The target is a bacterial virulence factor domain-containing protein.

Target sequence: MKLTVIKWRDIPTQVMIKKSRREVEKLQLDNRFMEAVDSAATLGDSTDADAYLTDWHNEVTEIADGDLKEPVETKAAELEAAFTDEVLLSYVNNAGYKP

Starting nanobody, numbered sequentially along the chain: QVQLQESGGGLVQAGGSLRLSCTTSGRTYSINVMSWFRQAPGEEREFVGAIFSLDGTTYYADSVKGRFTISRDNAKNTFYLQMNSLKTEDTAVYYCAARLTSEYDDEAYYQYWGQGTQVTVSS

In silico complex, binder last:
């Protein structure tokens, strides 16, 4: 099954797992991630709406088949822990890219 | 985030026309693709059509191609589904949806959804 992280540049915003058409689990990360996207876009490239829209992408990883909810919650918790406010600010100050 | 609200549903005779509206609010500039989906009772939700924010390109399901048209009014943060030559098979709840990434036909990847509006086509 596919694990997807929805990102703007290198900033994650949502995690989802799709096993089948009806077997999908999604989890939005804390609002601070979307706020970081807003800040990075404003500070780094405020005049190029086309660049903003084109830099949204899916990061897809194949994972072993199984339950959906626990892996989604685990991945979201890993991302929340890895992206402290200090780490997020470093991405914001680097136009949304990993410094 | 983004809020979506459909309107314009109702009862219409076969062969008739109806225009649905989807009003958007919140972080509307972040949306790559706006789409319509529909679900008839007892059926799975199906793709109807999409419009891309970057260039205004539209795509349609084969079942509605040539009869339905998607358009947008960015000043009003609204996009539309014009439905012409309606058939009884078009009876469904119609949903507007929005996604952050630049693809269109898989409903699993749409982050934002409206509540739905009923369209009923009578013979």
């Amino acid at each position: 099954m596919k694990l997807t992280v929805i990102k703007w540049r290198d900033i994650p915003t949502q995690v989802m797992i799709k096993k089948s058409r009806r077997e999908v689990e999604k989890l939005q990360l804390d609002n601070r991630f979307m706020e970081a996207v807003d800040s990075a876009a404003t500070l780094g490239d405020s005049t190029d709406a086309d660049a903003y829209l084109t830099d949204w992408h899916n990061e897809v990883t194949e994972i072993a088949d199984g339950d959906l909810k626990e892996p989604v919650e685990t991945k979201a918790a890993e991302l929340e822990a890895a992206f402290t406010d200090e780490v997020l600010l470093s991405y914001v100050n680097n136009a949304g890219y990993k410094p | 985030q983004v809020q979506l609200q459909e309107s314009g549903g109702g009862l219409v005779q076969a062969g008739g026309s109806l225009r649905l509206s989807c009003t958007t609010s919140g972080r509307t500039y972040s949306i790559n693709v706006m789409s319509w989906f529909r679900q008839a009772p007892g059926e799975e939700r199906e793709f109807v059509g999409a419009i891309f924010s970057l260039d205004g390109t539209t795509y349609y399901a084969d079942s509605v191609k040539g009869r339905f048209t998607i358009s947008r009014d960015n000043a009003k943060n609204t996009f539309y589904l014009q439905m012409n030559s309606l058939k009884t098979e078009d009876t469904a709840v119609y949903y507007c949806a929005a996604r952050l990434t630049s693809e269109y036909d898989d409903e699993a990847y749409y982050q934002y959804w409206g509540q739905g509006t009923q369209v009923t086509v009578s013979s």

All structures and binding effects here are model predictions, so experiments might show something different.

## Mutant 1: position 112

Does glycine in place of the nanobody's Tyr112 make it stickier to the target?

Prediction: No, it is about equally sticky. This position in CDR3, the third binding loop, makes no lasting contact with the target as tyrosine or glycine, which probably explains why the ring is dispensable. The starting design remains the current lead.

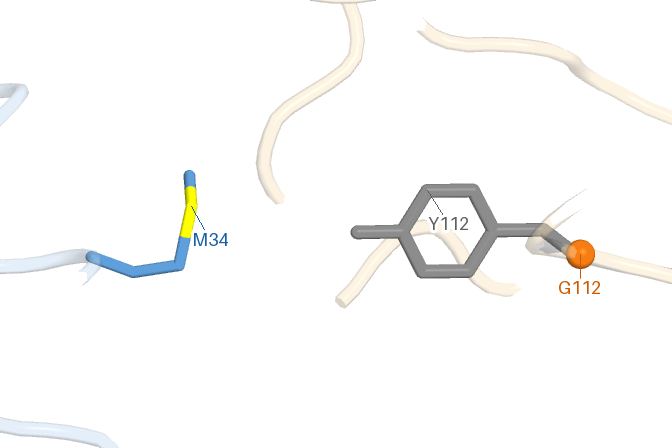
Glycine in place of Tyr112 near target Met34, with the old side chain in gray, the new residue in orange and the target in blue. Only one of the repeated predictions is pictured each time, with dashes for its possible hydrogen bonds; the text goes by what most predictions agree on, which may be fewer bonds.

## Mutant 2: positions 29 and 108

Is methionine in place of Tyr29, together with glutamine in place of Ala108, deleterious to binding?

Prediction: Yes, severely. In the current lead, Tyr29 in CDR1 hydrogen-bonds to target Asp38 and rests against target Tyr52. Ala108 in CDR3 sits against target Lys18 and Val24, while its backbone bonds to target Lys26. The mutant cannot be placed reliably on the target. Methionine lacks tyrosine's hydrogen-bonding hydroxyl, but either replacement could be responsible, and neither is kept.

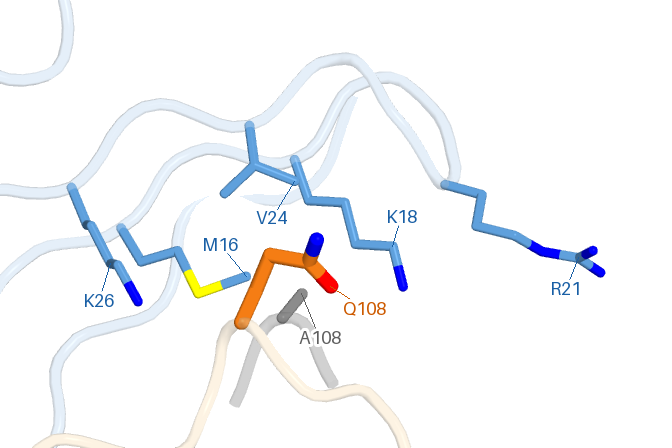
Glutamine in place of Ala108, with target Met16, Lys18, Arg21, Val24 and Lys26.

## Mutant 3: positions 30 and 99

Do tryptophan in place of Ser30 and serine in place of Arg99 compromise binding?

Prediction: No, binding stays about the same. Ser30 in CDR1 touches only target Tyr52, whereas tryptophan also reaches target Trp8, Met34, Val37, Ala41 and Trp56 and hydrogen-bonds to Asp38. In CDR3, position 99 gives up a faint contact with target Asn58, and the nanobody's framework residues Glu44 and Arg45 let go of target Arg21. Gains and losses may cancel, and the current lead stands.

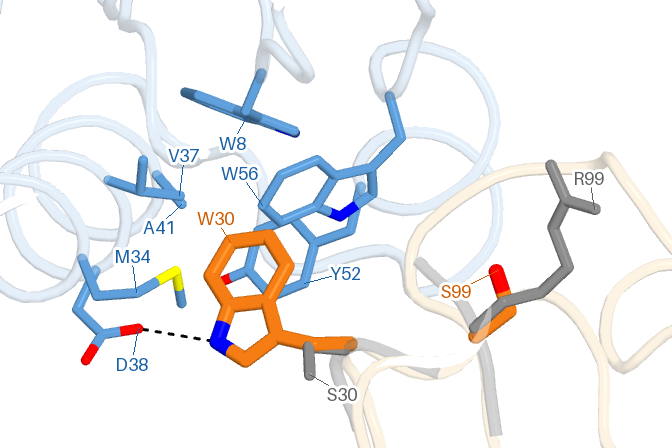
Tryptophan in place of Ser30 and serine in place of Arg99, with target residues including Trp8, Asp38, Tyr52 and Trp56.

## Mutant 4: positions 29 and 109

Would arginine in place of Tyr29 and tryptophan in place of Tyr109 improve on the current lead?

Prediction: No, this is a setback. Arginine still leans on target Tyr52 but loses the hydrogen bond to target Asp38. In CDR3, tryptophan keeps tyrosine's contacts with target Thr4 and Met16 and adds Lys18. Elsewhere, the nanobody gains contacts with target Trp56 and Asn58 but loosens its hold on Arg21. The lost hydrogen bonds may outweigh the extra packing, and the pair is dropped.

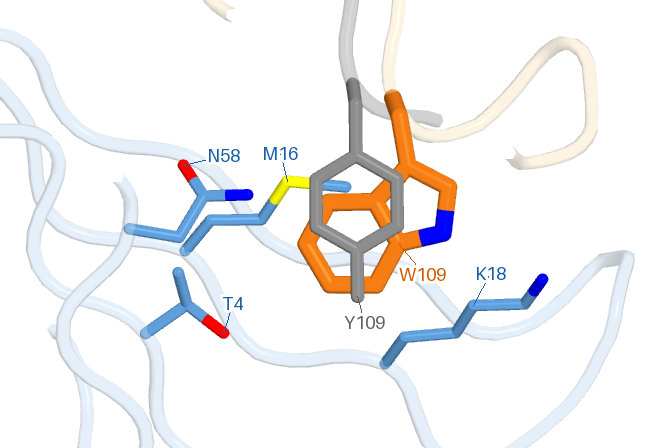
Tryptophan in place of Tyr109, with target Thr4, Met16, Lys18 and Asn58.

## Mutant 5: positions 27 and 100

What happens to binding with leucine in place of Arg27 and methionine in place of Leu100?

Prediction: Binding is impaired. Arg27 in CDR1 lies against target Met34 and forms a salt bridge with target Asp38, while uncharged leucine merely touches Asp38. In CDR3, methionine keeps Leu100's contact with target Trp56 and adds Ile6 and Met34. The nanobody's Tyr29 and Ser30 both come away from target Tyr52, and its Gln111 trades target Ile6 for a hydrogen bond to Gln28. A loosened CDR1 is a plausible cause, and neither replacement is kept.

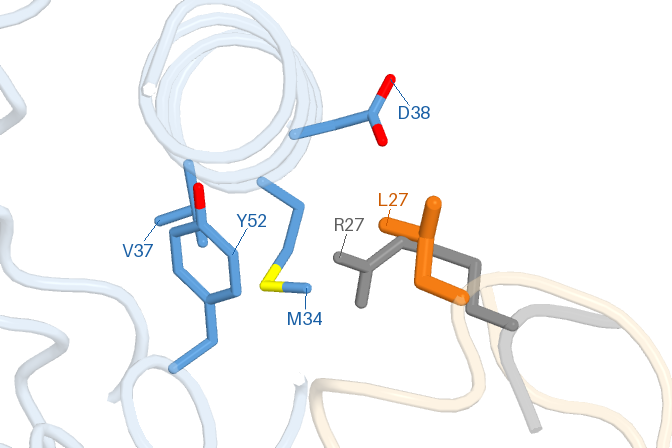
Leucine in place of Arg27, with target Met34, Val37, Asp38 and Tyr52.

## Mutant 6: position 54

Does methionine in place of Leu54 make the nanobody stickier?

Prediction: No, it is about as sticky as before. At this CDR2 position, both side chains rest on Asp50 and Leu53 in a target helix. One medium-sized hydrophobic residue seems to serve as well as the other, and the current lead keeps leucine.

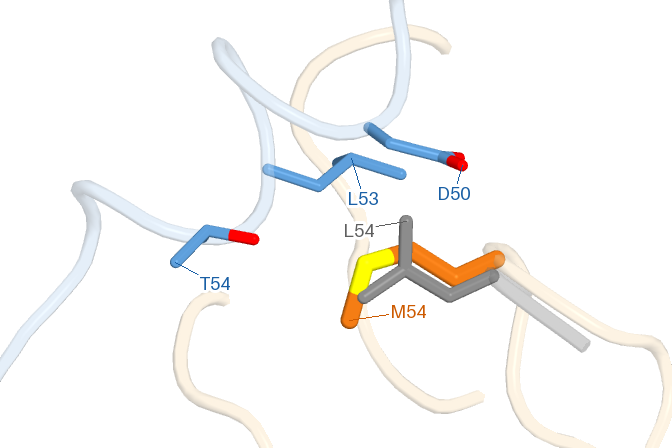
Methionine in place of Leu54, with target Asp50, Leu53 and Thr54.

## Mutant 7: position 109

Is tryptophan in place of Tyr109 deleterious on its own?

Prediction: Yes, strongly so. Tyrosine lies across Thr4 and Met16 of the target, whereas the mutant has no dependable modelled arrangement. The larger ring may fit this surface poorly, although the contacts do not explain why it can be placed in mutant 4, alongside arginine at position 29. Tyr109 stays.

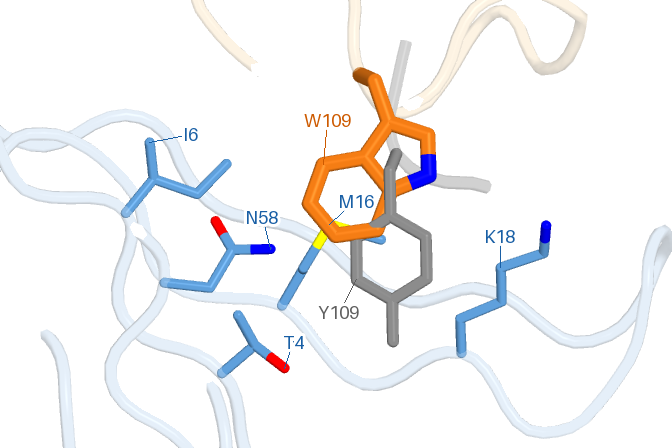
Tryptophan in place of Tyr109, with target Thr4, Ile6, Met16, Lys18 and Asn58.

## Mutant 8: positions 101 and 110

Do arginine in place of Thr101 and leucine in place of Tyr110 compromise binding?

Prediction: Yes, binding is badly compromised. In the current lead's CDR3, Thr101 nestles against target Trp56 and His57, and the backbone of Tyr110 bonds to target Lys26. The mutant's position on the target is too uncertain to read new contacts. Arginine may be too long for threonine's spot, but its effect cannot be separated from leucine's. Both are discarded.

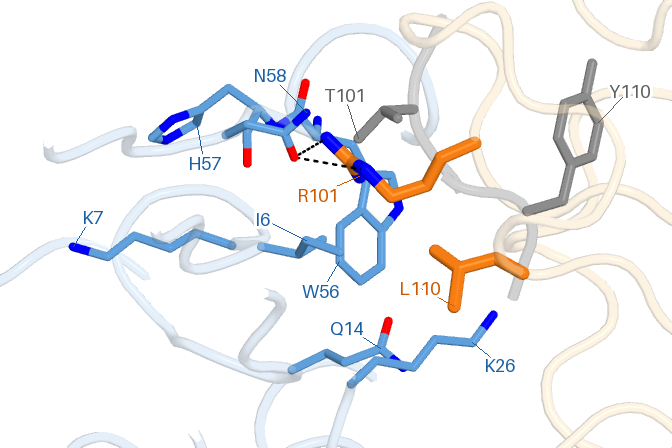
Arginine in place of Thr101 and leucine in place of Tyr110, with target residues including Lys26, Trp56, His57 and Asn58.

## Mutant 9: positions 102 and 104

Would arginine in place of Ser102 and glycine in place of Tyr104 give us a better binder?

Prediction: Yes, an improvement. Neither original CDR3 residue holds on to the target, and the new ones only graze it, arginine at target Thr54 and glycine at target Asn58. Their neighbors change more. Thr101 now touches and hydrogen-bonds to target Asn58, and Glu103 meets target His57, although Tyr109 leaves target Thr4. The pair may help the loop settle against this target strand. Both replacements enter the current lead.

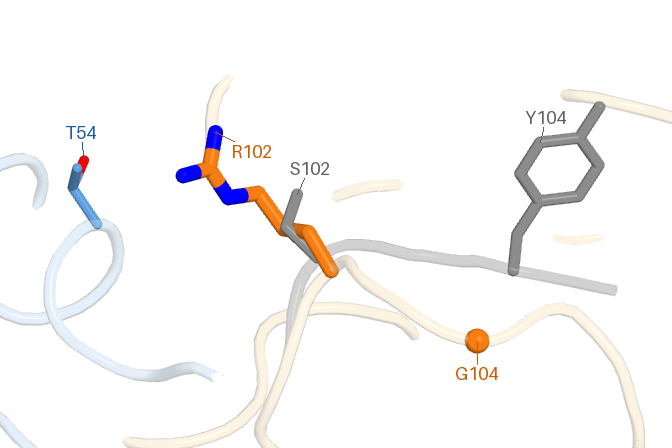
Arginine in place of Ser102 and glycine in place of Tyr104, with target Thr54.

## Mutant 10: position 109

How does binding respond to valine in place of Tyr109?

Prediction: Binding is impaired. The current lead's tyrosine rests on target Met16, which the much shorter valine hardly reaches. Hydrophobic character alone appears insufficient without the reach of the ring, so tyrosine is retained.

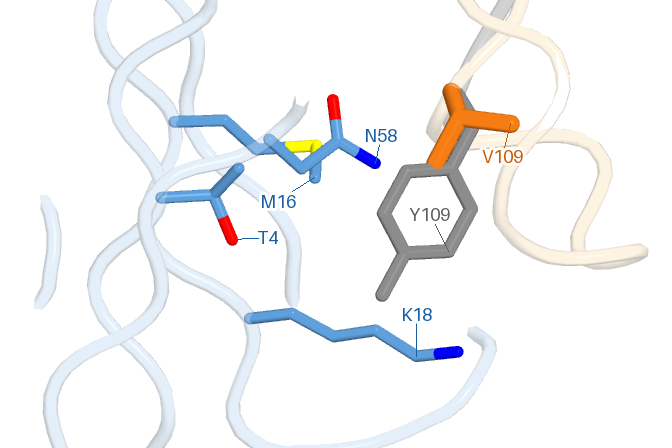
Valine in place of Tyr109, with target Thr4, Met16, Lys18 and Asn58.

## Mutant 11: position 52

Does tyrosine in place of the nanobody's Phe52 make it stickier?

Prediction: No, stickiness is about equal. Neither ring at this CDR2 position engages the target consistently, so the added hydroxyl apparently finds no partner there. The nanobody's Arg27 gains some packing against target Asp38 without a clear benefit. The current lead is unchanged.

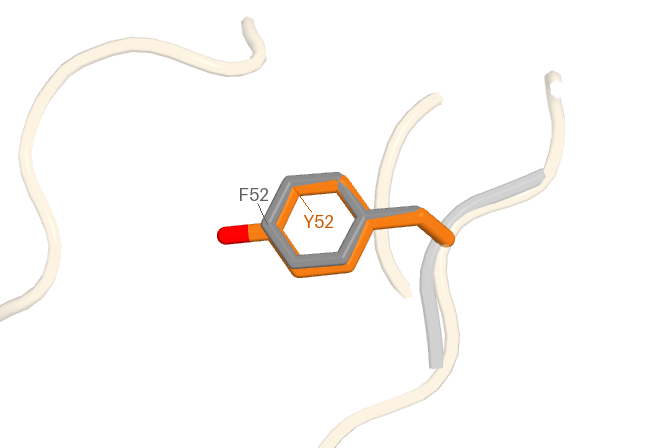
Tyrosine in place of the nanobody's Phe52, with no target residue near enough to show.

## Mutant 12: position 101

Is tyrosine in place of Thr101 deleterious to binding?

Prediction: Yes, highly deleterious. Threonine fits against target Trp56, His57 and Asn58 and hydrogen-bonds to the last of these. Tyrosine touches target Ile6 and Asn58 but loses the rest, and the nanobody's Glu103 also parts from target His57 and Asn58. The bulky ring probably pushes the loop off the strand, which would also fit the result with arginine in mutant 8. Thr101 stays.

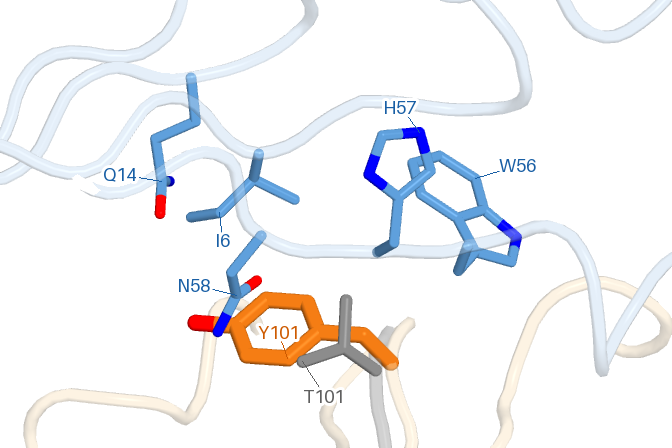
Tyrosine in place of Thr101, with target Ile6, Gln14, Trp56, His57 and Asn58.

## Mutant 13: positions 27 and 109

Do asparagine in place of Arg27 and isoleucine in place of Tyr109 compromise binding?

Prediction: Yes, by a wide margin. Asparagine keeps the contact with target Met34 but offers target Asp38 a hydrogen bond instead of a salt bridge. Isoleucine only brushes target Ile6, Met16 and Asn58, where tyrosine sits against Met16. Both the missing charge and the missing ring may contribute, and the pair is set aside.

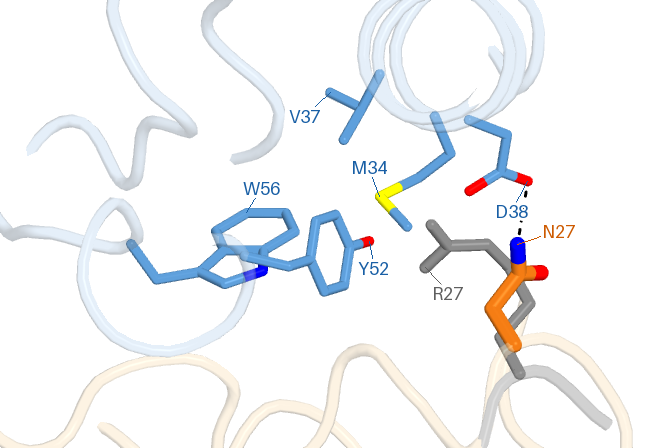
Asparagine in place of Arg27, with target Met34, Val37, Asp38, Tyr52 and Trp56.

## Mutant 14: position 108

Would swapping the current lead for a version with aspartate in place of Ala108 improve binding?

Prediction: Yes, it is an improvement. Aspartate preserves alanine's contact with target Val24 and its backbone bond to target Lys26. It also forms a salt bridge with target Lys18, which alanine simply touches, and a hydrogen bond to the backbone of target Arg22. Next door, the nanobody's Glu107 gains salt bridges to target Arg21 and Arg22, while its Arg45 loses a backbone bond to Arg21. Negative charge appears to suit this positively charged patch, and Asp108 joins the current lead.

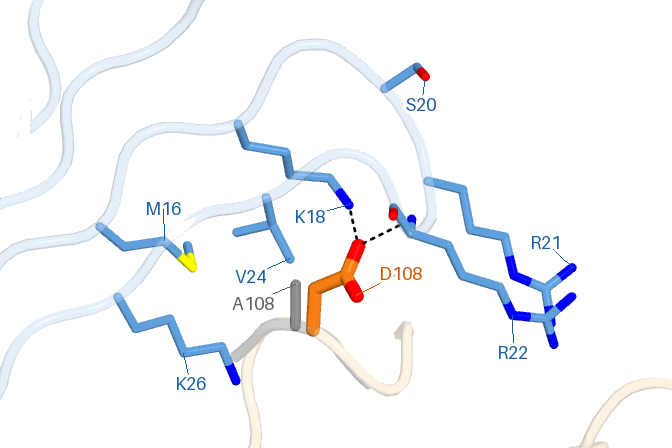
Aspartate in place of Ala108, with target residues including Lys18, Arg21, Arg22, Val24 and Lys26.

## Mutant 15: positions 53 and 54

What is the binding outcome of arginine in place of Ser53 and glycine in place of Leu54?

Prediction: Impaired binding. Within CDR2, arginine makes fuller contact with target Leu53 than serine does. Glycine, however, has no side chain and scarcely meets target Asp50 and Leu53, both of which the nanobody's leucine covers. That lost packing may outweigh the gain, and neither replacement is carried forward.

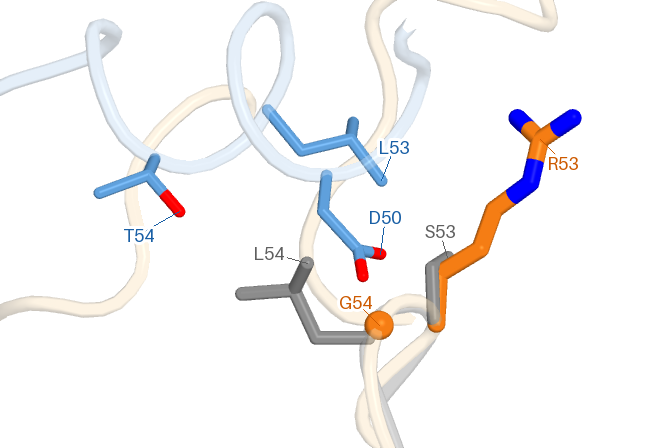
Arginine in place of Ser53 and glycine in place of Leu54, with target Asp50, Leu53 and Thr54.

## Mutant 16: position 100

Does phenylalanine in place of Leu100 make the nanobody stickier?

Prediction: Yes, stickier. In the current lead, this CDR3 leucine touches target Ile6 and Trp56. Phenylalanine instead spans target Met34 and Trp56, a sulfur-containing and an aromatic side chain that are plausibly good partners for its ring. The nanobody's Ser30 also gains a hydrogen bond to target Tyr52, while its Arg27 loses some packing against target Asp38 but keeps the salt bridge. Phe100 becomes part of the current lead.

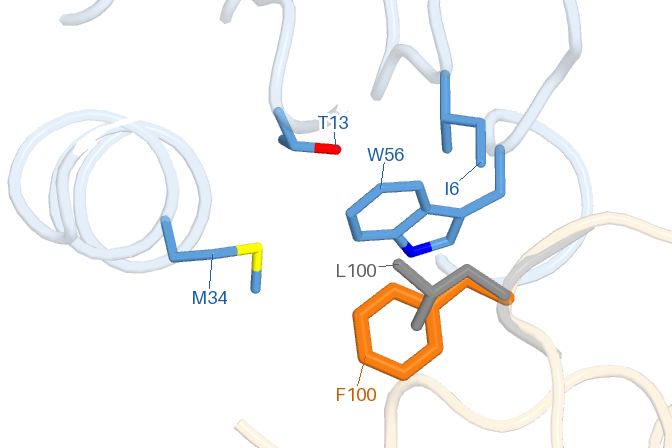
Phenylalanine in place of Leu100, with target Ile6, Thr13, Met34 and Trp56.

## Mutant 17: position 106

Is isoleucine in place of Asp106 deleterious to binding?

Prediction: Yes, very much so. Asp106 in CDR3 forms a salt bridge with target Lys18, which isoleucine cannot do, and the mutant yields no trustworthy model of the complex. Trading an acid for a hydrophobic group beside this basic patch is the likely cause. Asp106 stays.

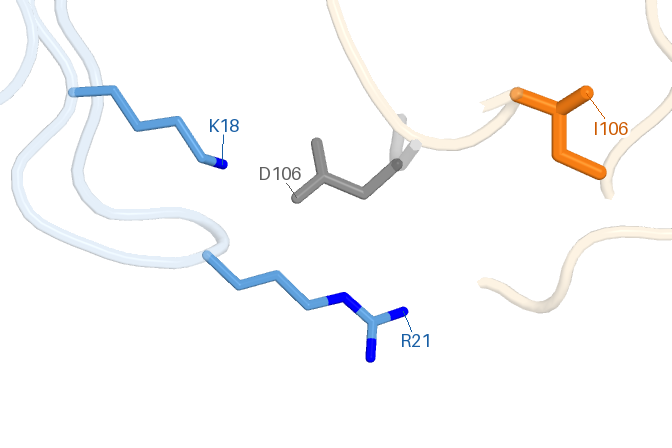
Isoleucine in place of Asp106, overlaid on the current lead's pose, with target Lys18 and Arg21.

## What this target wants from a binder

The best design overall is mutant 16, which is predicted to bind far better than the starting nanobody. It carries phenylalanine in place of Leu100, arginine in place of Ser102, glycine in place of Tyr104 and aspartate in place of Ala108, all in CDR3.

Final sequence: QVQLQESGGGLVQAGGSLRLSCTTSGRTYSINVMSWFRQAPGEEREFVGAIFSLDGTTYYADSVKGRFTISRDNAKNTFYLQMNSLKTEDTAVYYCAARFTREGDDEDYYQYWGQGTQVTVSS

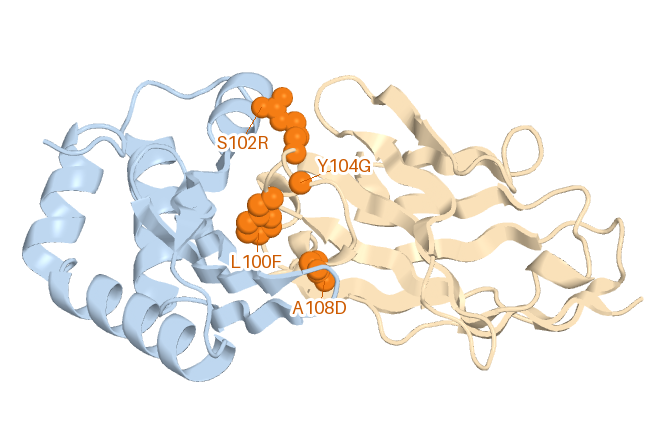
The whole final complex, with the target in pale blue, the nanobody in pale orange and the changed side chains as orange spheres.

The predictions favor acidic residues facing the target's Lys18, Arg21 and Arg22. The nanobody supplies Asp106, Glu107 and Asp108, supported by framework Glu44, while its backbone at positions 108 and 110 bonds to target Lys26. Along the target strand from Trp56 to Asn58, they favor an aromatic ring at nanobody position 100 and a small hydrogen-bonding threonine at 101. Arg102 and Gly104 help as a pair, probably by shaping the loop.

Against the target's helices, the favored design keeps positively charged Arg27 and hydrogen-bonding Tyr29 at target Asp38, although both are only ever changed alongside another position. Its Ser30 and Asn32 add hydrogen bonds to target Tyr52 and Leu53. A medium-sized hydrophobic side chain at position 54, either leucine or methionine, covers target Asp50 and Leu53.

The predictions argue against removing the nanobody's charge at 106, adding bulk at 101, or exchanging Tyr109 for either a larger ring or a smaller branched side chain. The replacements tried at its positions 52 and 112, which lack lasting target contacts, make little difference. Extra contacts alone do not guarantee better predicted binding, especially when existing hydrogen bonds and salt bridges are lost along the way.